The surface this nanobody covers on its target, a bacterial glyoxalase, consists of β-strands and connecting loops with a helix alongside, mixing aromatic and charged side chains. All structures and binding effects here are computed, not measured.

Target: MRIGFVRVFVSDFKKSIEFYTRTLGMELDYTDGCYWAQFKSGDDVSLAIESCEPARMEEGSKLVGRFVGVTLLVEDISKTYTQLCDKQVEFTGPPEKQSWGGTLAHFKDPSGNVLTIMESKS

Starting binder: EVQLVESGGGLVEAGGSLRLSCVASGLDLSNYGLAWFRQVPGQEREFVSHIGSKIGMTYYADSVKGRFTISRDNAKNAMYLQMNELKPDDTAVYYCAAFDITKVKTGSYEDYDFWGQGTQVTVSS

Structure prediction before any mutation:
Amino acid sequence: MRIGFVRVFVSDFKKSIEFYTRTLGMELDYTDGCYWAQFKSGDDVSLAIESCEPARMEEGSKLVGRFVGVTLLVEDISKTYTQLCDKQVEFTGPPEKQSWGGTLAHFKDPSGNVLTIMESKS
Amino acid sequence: EVQLVESGGGLVEAGGSLRLSCVASGLDLSNYGLAWFRQVPGQEREFVSHIGSKIGMTYYADSVKGRFTISRDNAKNAMYLQMNELKPDDTAVYYCAAFDITKVKTGSYEDYDFWGQGTQVTVSS
Repeated sequence: MRIGFVRVFVSDFKKSIEFYTRTLGMELDYTDGCYWAQFKSGDDVSLAIESCEPARMEEGSKLVGRFVGVTLLVEDISKTYTQLCDKQVEFTGPPEKQSWGGTLAHFKDPSGNVLTIMESKS
Repeated sequence: EVQLVESGGGLVEAGGSLRLSCVASGLDLSNYGLAWFRQVPGQEREFVSHIGSKIGMTYYADSVKGRFTISRDNAKNAMYLQMNELKPDDTAVYYCAAFDITKVKTGSYEDYDFWGQGTQVTVSS
């Protein structure tokens, strides 16, 4: 048993692809219709976005706009935060050092899903 | 030359069943997401179902969910739509479509690369 990918449910697939690629800088691996897009992650677990449309309107909408528990590692969180703010990304607050030592910030995608960036200097 | 050819359409009584087939030539479907659309004259094409290439996840319009089943057979280079409990409202021309997953696209219904010529399904009351 192994983790293959993590699914993030979105309400506007086209707008979401632009956000994850152009705004966040993720590299697209492939798309499948207007339902599935998967991003490259080296040899790690892949991130995918999945549209709840058109087949799953009511049930799918309950899966959209949640805290998704996805953490994106960045080398310089202050720089990344500033760059994403300049691109009009909505953060719930600036980067903050946590009691356990990590520095992180949370942001929203176009569907209201909340993701996290965390500093990981190499 | 790429061709997608639908078959299996026809006239059926309400409550009946039909199985549509879509066979490709000049194209290896294994790298394509596949879909069925339908169209009533004077209306835009309506999404019916999609089956993914790599993951194979299936998606259905609410109007057909539980009655229609999409499937694919890459060895036969084919896709199928099993239509059960047919209703007069299912009357339409049904099109198969293929989405090239190896190219970067915007994720629109307009992004399907190849389309069949369609097969008529008529459901009588």

Numbering is sequential along each chain, not by an antibody scheme. Substitutions are always in the binder, and the working design, the best so far, begins as the starting binder.

Problem. Binder Gly33 (CDR1) and Gly52 (CDR2) graze target Asp32, His50 (CDR2) hydrogen-bonds to it and packs against target Tyr35, and Ser108 (CDR3) brushes target Cys34. Following p.Gly33Pro/p.His50Val/p.Gly52Glu/p.Ser108Thr, how does binding compare with the working design's?

Solution. Predicted binding is far worse, with no reliable pose. Valine cannot supply histidine's hydrogen bond, and glutamate may repel target Asp32, but neither effect is isolated.

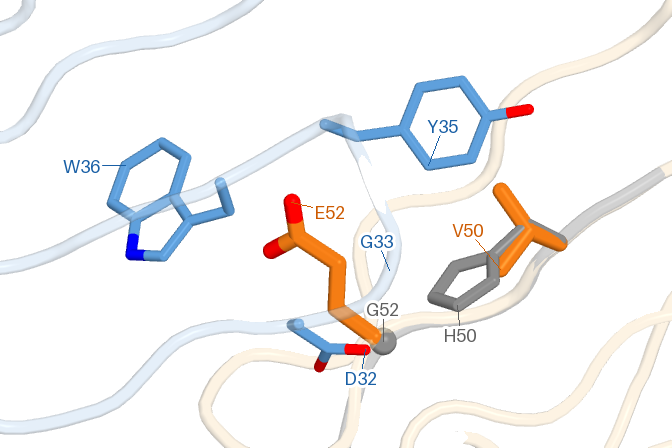
The p.His50Val/p.Gly52Glu variant is overlaid on the earlier pose near target Asp32 and Tyr35, with old side chains gray, new ones orange and target residues blue. Each close-up shows one of several predicted models, with close polar atoms joined by dashes; some don't hold up in repeat predictions, and the text doesn't count them.

Problem. In CDR3, Phe99 rests on target Asp32 and Gly33, Ile101 lies along target Tyr30 to Asp32, Lys105 has no steady partner, and Gly107 skims target Phe13, Gly33 and Cys34. Does p.Phe99His/p.Ile101Val/p.Lys105Tyr/p.Gly107Asp hurt binding?

Solution. Yes, severely, in the prediction. The binder's placement becomes uncertain; lost packing or the added negative charge could contribute.

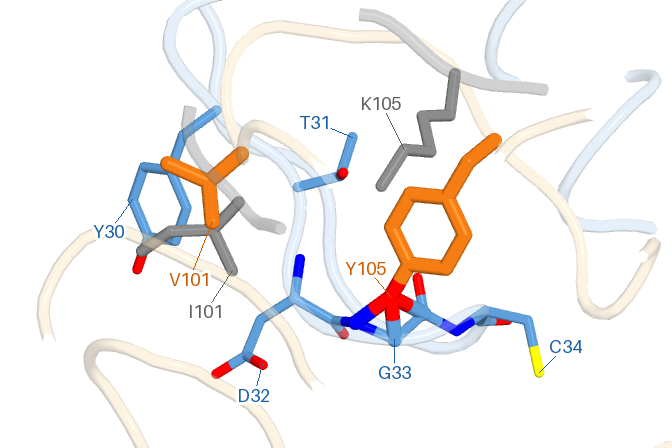
Substitutions p.Ile101Val/p.Lys105Tyr are shown with target Tyr30 to Cys34.

Problem. Thr106 in CDR3 lightly touches Lys14 on the target's helix. Does p.Thr106Asn affect binding?

Solution. It seems to: predicted binding weakens, and no dependable pose emerges. So faint a contact does not explain the loss.

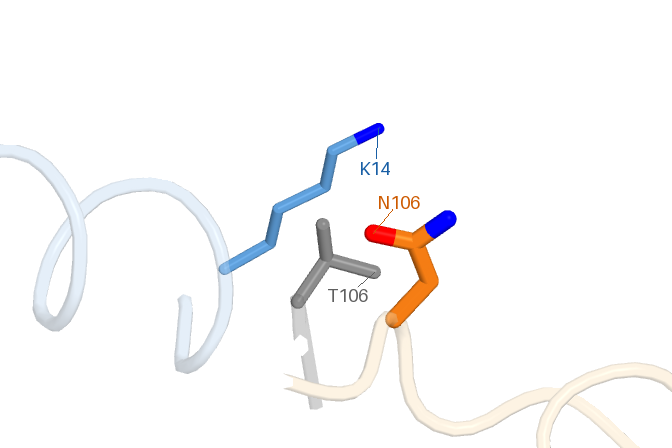
Substitution p.Thr106Asn is shown with target Lys14.

Problem. Binder Gly33 only grazes target Asp32. How does the binder compare after p.Gly33Pro alone?

Solution. It is predicted to bind far worse, without a settled pose. Proline may crowd the site or distort CDR1, and this substitution could by itself account for the first round's result.

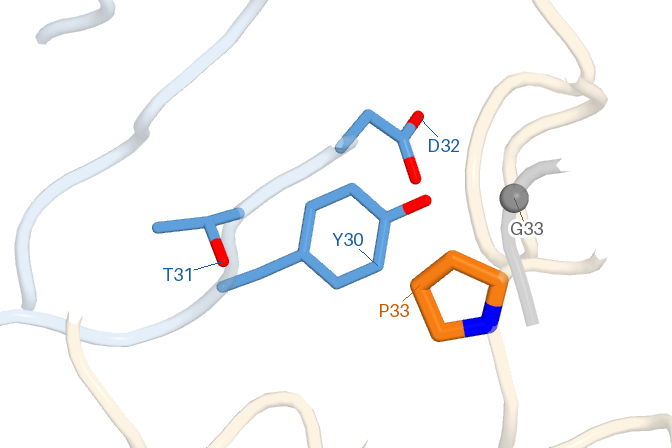
Substitution p.Gly33Pro is shown with target Tyr30, Thr31 and Asp32.

Problem. Tyr59 in CDR2 packs against target Tyr35 and Glu50, hydrogen-bonding to the latter. Binder Phe99 and Ile101 cover target Tyr30 to Gly33, and Thr106 brushes target Lys14. Is p.Tyr59Ser/p.Phe99Ala/p.Ile101Val/p.Thr106Ser harmful?

Solution. Yes, predicted binding falls sharply and the pose is unresolved. Removing two aromatic rings probably strips away much of the packing surface.

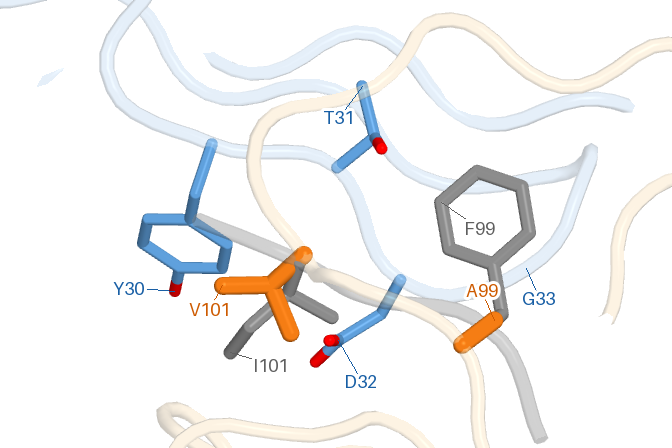
Substitutions p.Phe99Ala/p.Ile101Val are shown with target Tyr30 to Gly33.

Problem. Tyr112 in CDR3 makes marginal contact with target Gly33 and Tyr35. Does p.Tyr112Gly make a difference?

Solution. Apparently so: modelled binding weakens, with no trustworthy pose. The ring may support CDR3, which flexible glycine would do poorly.

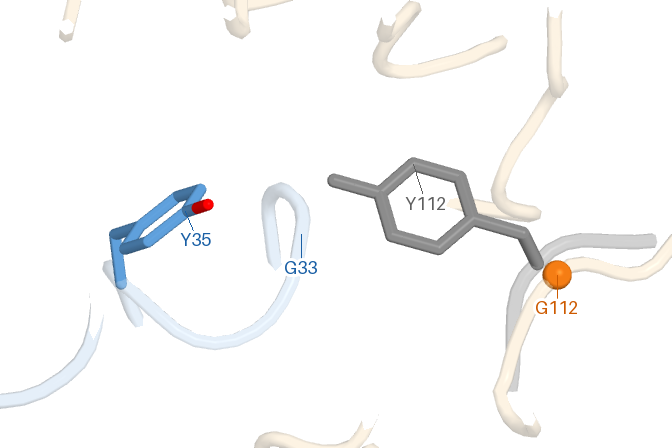
Substitution p.Tyr112Gly is shown with target Gly33 and Tyr35.

Problem. Binder Tyr59 engages target Tyr35 and Glu50, while Tyr109 in CDR3 leans on target Cys34. How does p.Tyr59Arg/p.Tyr109Val compare with the working design?

Solution. Its predicted binding is much worse, and its placement unclear. Arginine could pair with target Glu50, but that apparently cannot offset losing two rings.

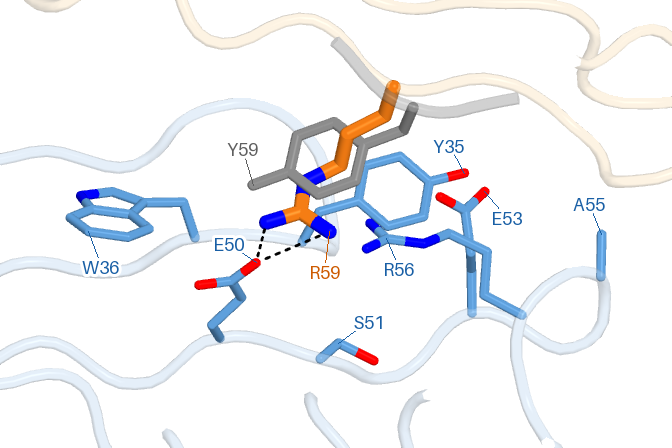
Substitution p.Tyr59Arg is shown with target Tyr35, Trp36 and Glu50.

Problem. In CDR2, Lys54 lies against target Tyr30, and Ile55 against target Phe5 and Trp36. Binder Gly107 and Tyr109 adjoin target Cys34. Does p.Lys54Gln/p.Ile55Trp/p.Gly107Gln/p.Tyr109Leu impair binding?

Solution. Yes, the predicted loss is large, with no convincing pose. Tryptophan or glutamine may be too bulky for the places isoleucine and glycine occupy.

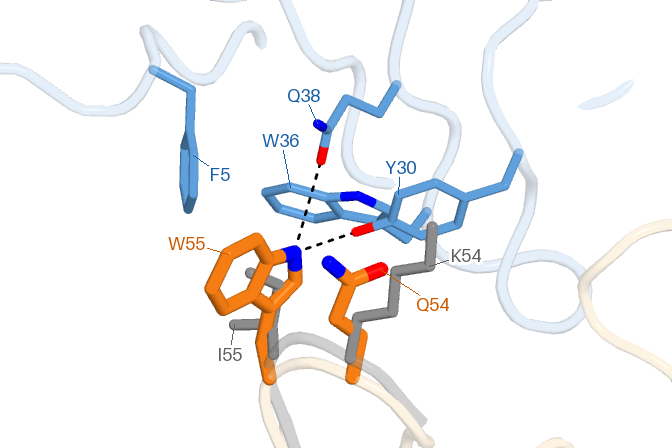
Substitutions p.Lys54Gln/p.Ile55Trp are shown with target Phe5, Tyr30 and Trp36.

Problem. Binder Thr106 sits lightly against target Lys14. Does p.Thr106Ser alone affect binding?

Solution. It doesn't appear to: predicted binding is comparable, and the working design stays. Serine keeps the faint contact, although framework Phe47 loses its packing on target Pro54. Given the asparagine result, a small hydroxyl side chain may suit this position.

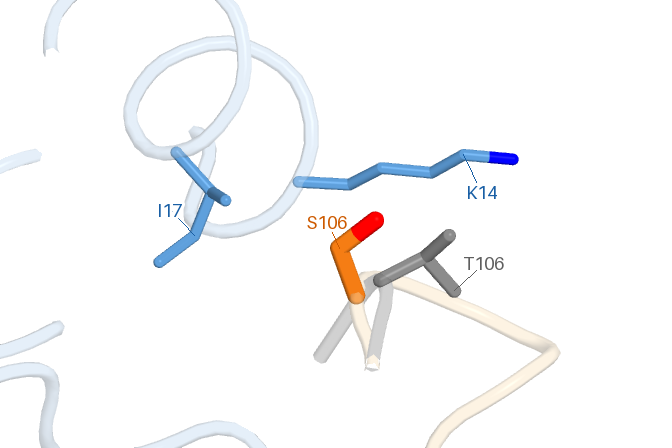
Substitution p.Thr106Ser is shown with target Lys14 and Ile17.

Problem. Binder Gly33 skims target Asp32, and binder Tyr109 packs against target Cys34. Following p.Gly33Leu/p.Tyr109His, how does binding compare?

Solution. It is predicted to be far worse, and the pose is uncertain. Like proline, leucine may not fit at position 33, though the histidine could also be responsible.

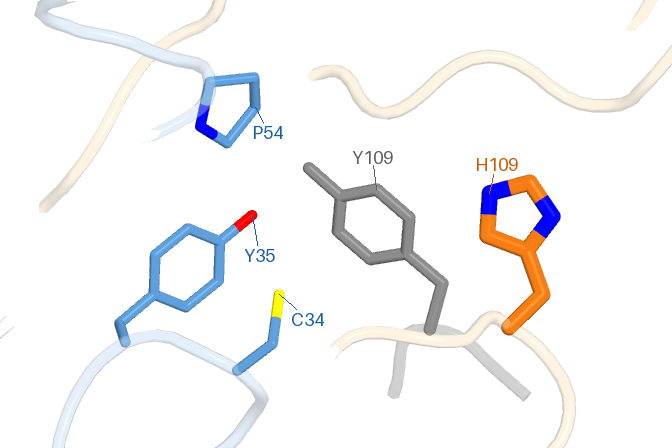
The variant carrying p.Tyr109His is overlaid on the earlier pose near target Cys34, Tyr35 and Pro54.

Problem. Ser53 in CDR2 makes a backbone hydrogen bond with target Asp32. Binder Ile55 meets target Phe5 and Trp36, Phe99 covers target Asp32 and Gly33, and Gly107 skims target Phe13, Gly33 and Cys34. Does p.Ser53Leu/p.Ile55Val/p.Phe99Val/p.Gly107Ile hurt?

Solution. Yes, greatly, by prediction, leaving no credible pose. The set plausibly crowds two small positions while thinning the packing at two others.

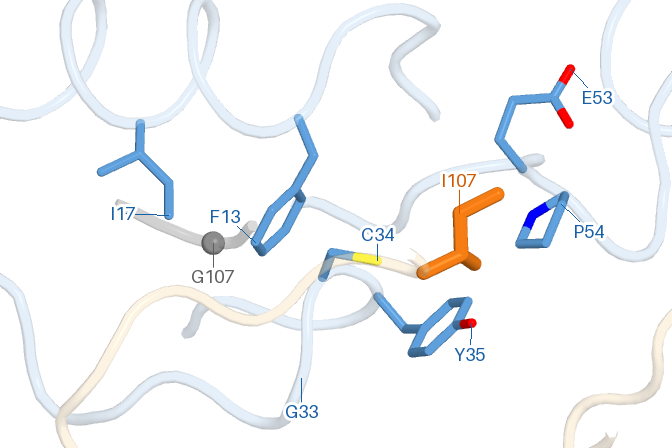
The variant carrying p.Gly107Ile is overlaid on the earlier pose near target Phe13, Gly33 and Cys34.

Problem. Binder Ser53 and Phe99 both engage target Asp32, the latter also covering target Gly33. Does p.Ser53Gly/p.Phe99Pro change binding?

Solution. It seems to: computed binding weakens greatly, and the binder cannot be placed reliably. Glycine may loosen CDR2, while proline removes a ring and constrains CDR3.

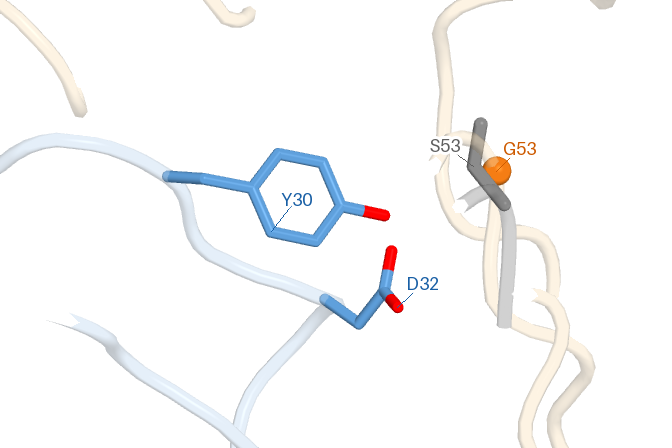
Substitution p.Ser53Gly is shown with target Tyr30 and Asp32.

Problem. Met57 in CDR2 packs against target Trp36, while binder Tyr59 contacts target Tyr35 and Glu50. How does the binder compare after p.Met57Ser/p.Tyr59Trp?

Solution. It is predicted to bind better and becomes the working design. Ser57 hydrogen-bonds to target Glu50, as tyrosine did. Trp59 packs on target Tyr35, Glu50 and Glu53, with hydrogen bonds to the target's Ser51 backbone and, through backbone, to Glu53. Binder Lys54 gains target Trp36 and Ile55 gains target Arg7, while Phe47 loses target Pro54. The pair may work together, the larger ring covering more surface while serine satisfies the carboxylate.

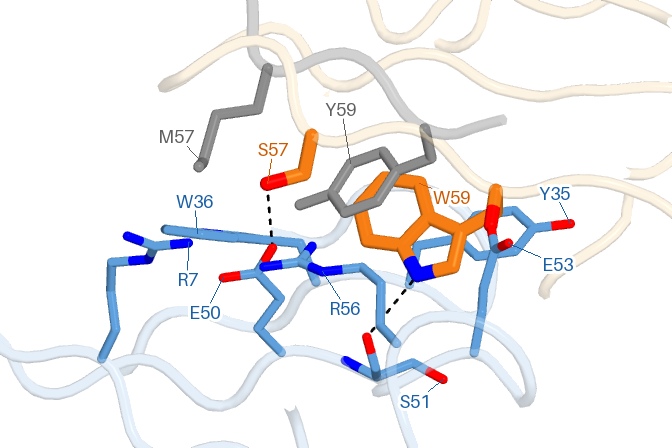
Substitutions p.Met57Ser/p.Tyr59Trp are shown with target Tyr35, Trp36, Glu50 and Ser51.

Problem. Binder Ser53 now only brushes target Asp32. In CDR3, Phe99 covers target Thr31 to Gly33, Ile101 packs along target Tyr30 to Asp32 with a backbone-to-backbone hydrogen bond to Thr31, and Val104 touches target Leu28. Does p.Ser53Ala/p.Phe99Trp/p.Ile101Val/p.Val104Ala harm binding?

Solution. No, it is predicted to help, and all four carry forward. Ala53 restores the backbone bond to target Asp32, Trp99 hydrogen-bonds to the target's Thr31 backbone, Val101 keeps isoleucine's contacts, and Ala104 touches target Leu28 and Asp29. Binder Phe47 regains target Pro54, Lys54 reaches target Phe5, and Tyr109 leaves target Cys34. Tryptophan's ability to combine broad packing with hydrogen bonding may help, though no substitution is isolated. Val101 evidently need not be the cause of earlier losses.

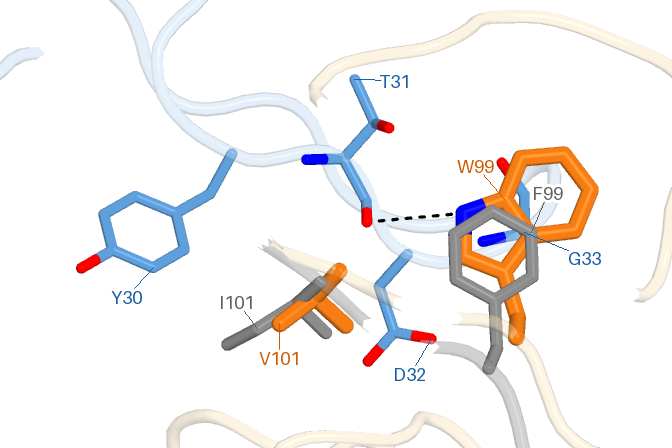
Substitutions p.Phe99Trp/p.Ile101Val are shown with target Tyr30 to Gly33.

Problem. Ser108 in CDR3 makes only glancing contact with target Cys34. Does p.Ser108Pro affect binding?

Solution. It seems to: predicted binding improves, and proline joins the working design. It has no steady target contact, but neighboring Tyr109 now packs against target Phe13, Lys14 and Gly33, while Ala104 loses target Leu28 and Asp29. Proline probably favors a loop shape that presents the tyrosine to the helix.

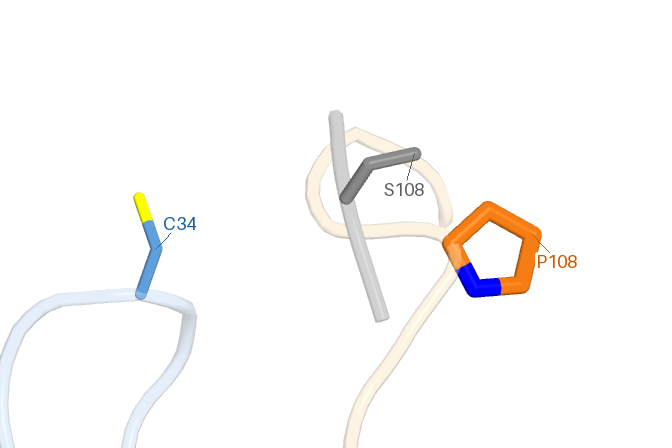
Substitution p.Ser108Pro is shown with target Cys34.

Problem. Binder Gly52 grazes target Asp32, while Trp59 packs on target Tyr35 and Glu50 and bonds to the target's Ser51 backbone. Following p.Gly52Tyr/p.Trp59Arg, how does binding compare?

Solution. Predicted binding is far worse, so neither is kept. Tyr52 packs on target Asp32, Tyr35 and Trp36 and hydrogen-bonds to target Glu50. Arg59 forms a salt bridge with that glutamate and retains the target Tyr35 and Ser51 contacts. But the pose shifts, and binder Lys54, Ile55 and Ser57 lose target Trp36, Arg7 and Glu50, respectively. The new contacts seem to come at the cost of CDR2's fit.

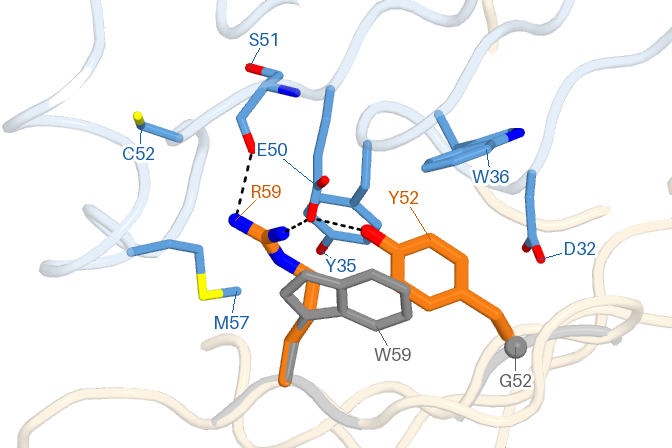
For p.Gly52Tyr/p.Trp59Arg, the old binder is overlaid on the new pose near target Asp32, Tyr35, Trp36 and Glu50.

The best design carries p.Ser53Ala/p.Met57Ser/p.Tyr59Trp/p.Phe99Trp/p.Ile101Val/p.Val104Ala/p.Ser108Pro. It is predicted to bind far better than the starting binder, with a confidently modelled interface.

Final binder: EVQLVESGGGLVEAGGSLRLSCVASGLDLSNYGLAWFRQVPGQEREFVSHIGAKIGSTWYADSVKGRFTISRDNAKNAMYLQMNELKPDDTAVYYCAAWDVTKAKTGPYEDYDFWGQGTQVTVSS

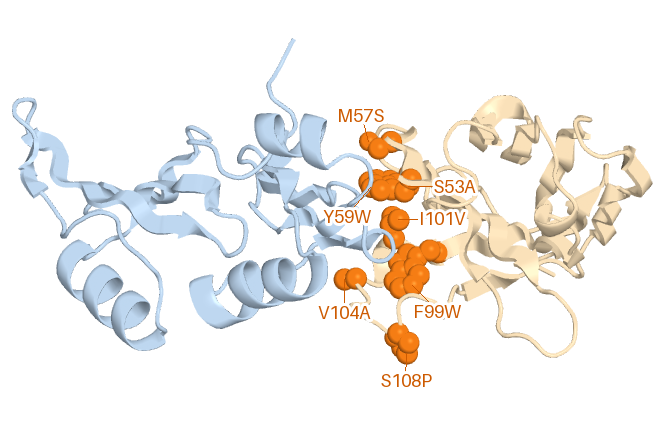
The whole final complex shows the target in pale blue, the binder in pale orange and side chains differing from the start as orange spheres.

The predictions favor a binder that surrounds the target's Tyr30 to Trp36 segment. Binder His50 and the Ala53 backbone hydrogen-bond to target Asp32, while a large aromatic at 99 and a branched aliphatic at 101 pack along that strand and bond to the target's Thr31 backbone. Near target Tyr35 and Glu50, they favor tryptophan at 59 paired with a small hydrogen-bond donor at 57. The aliphatic portions of binder Lys54 and Ile55 suit the target's aromatic patch around Trp36, and proline at 108 appears to help Tyr109 reach the helix.

They disfavor proline at binder position 33, asparagine at 106 and glycine at 112. More tentatively, since these changes come only in combinations, they argue against enlarging binder glycines 52 and 107, placing arginine at 59, or giving up the large rings at 59, 99 and 109.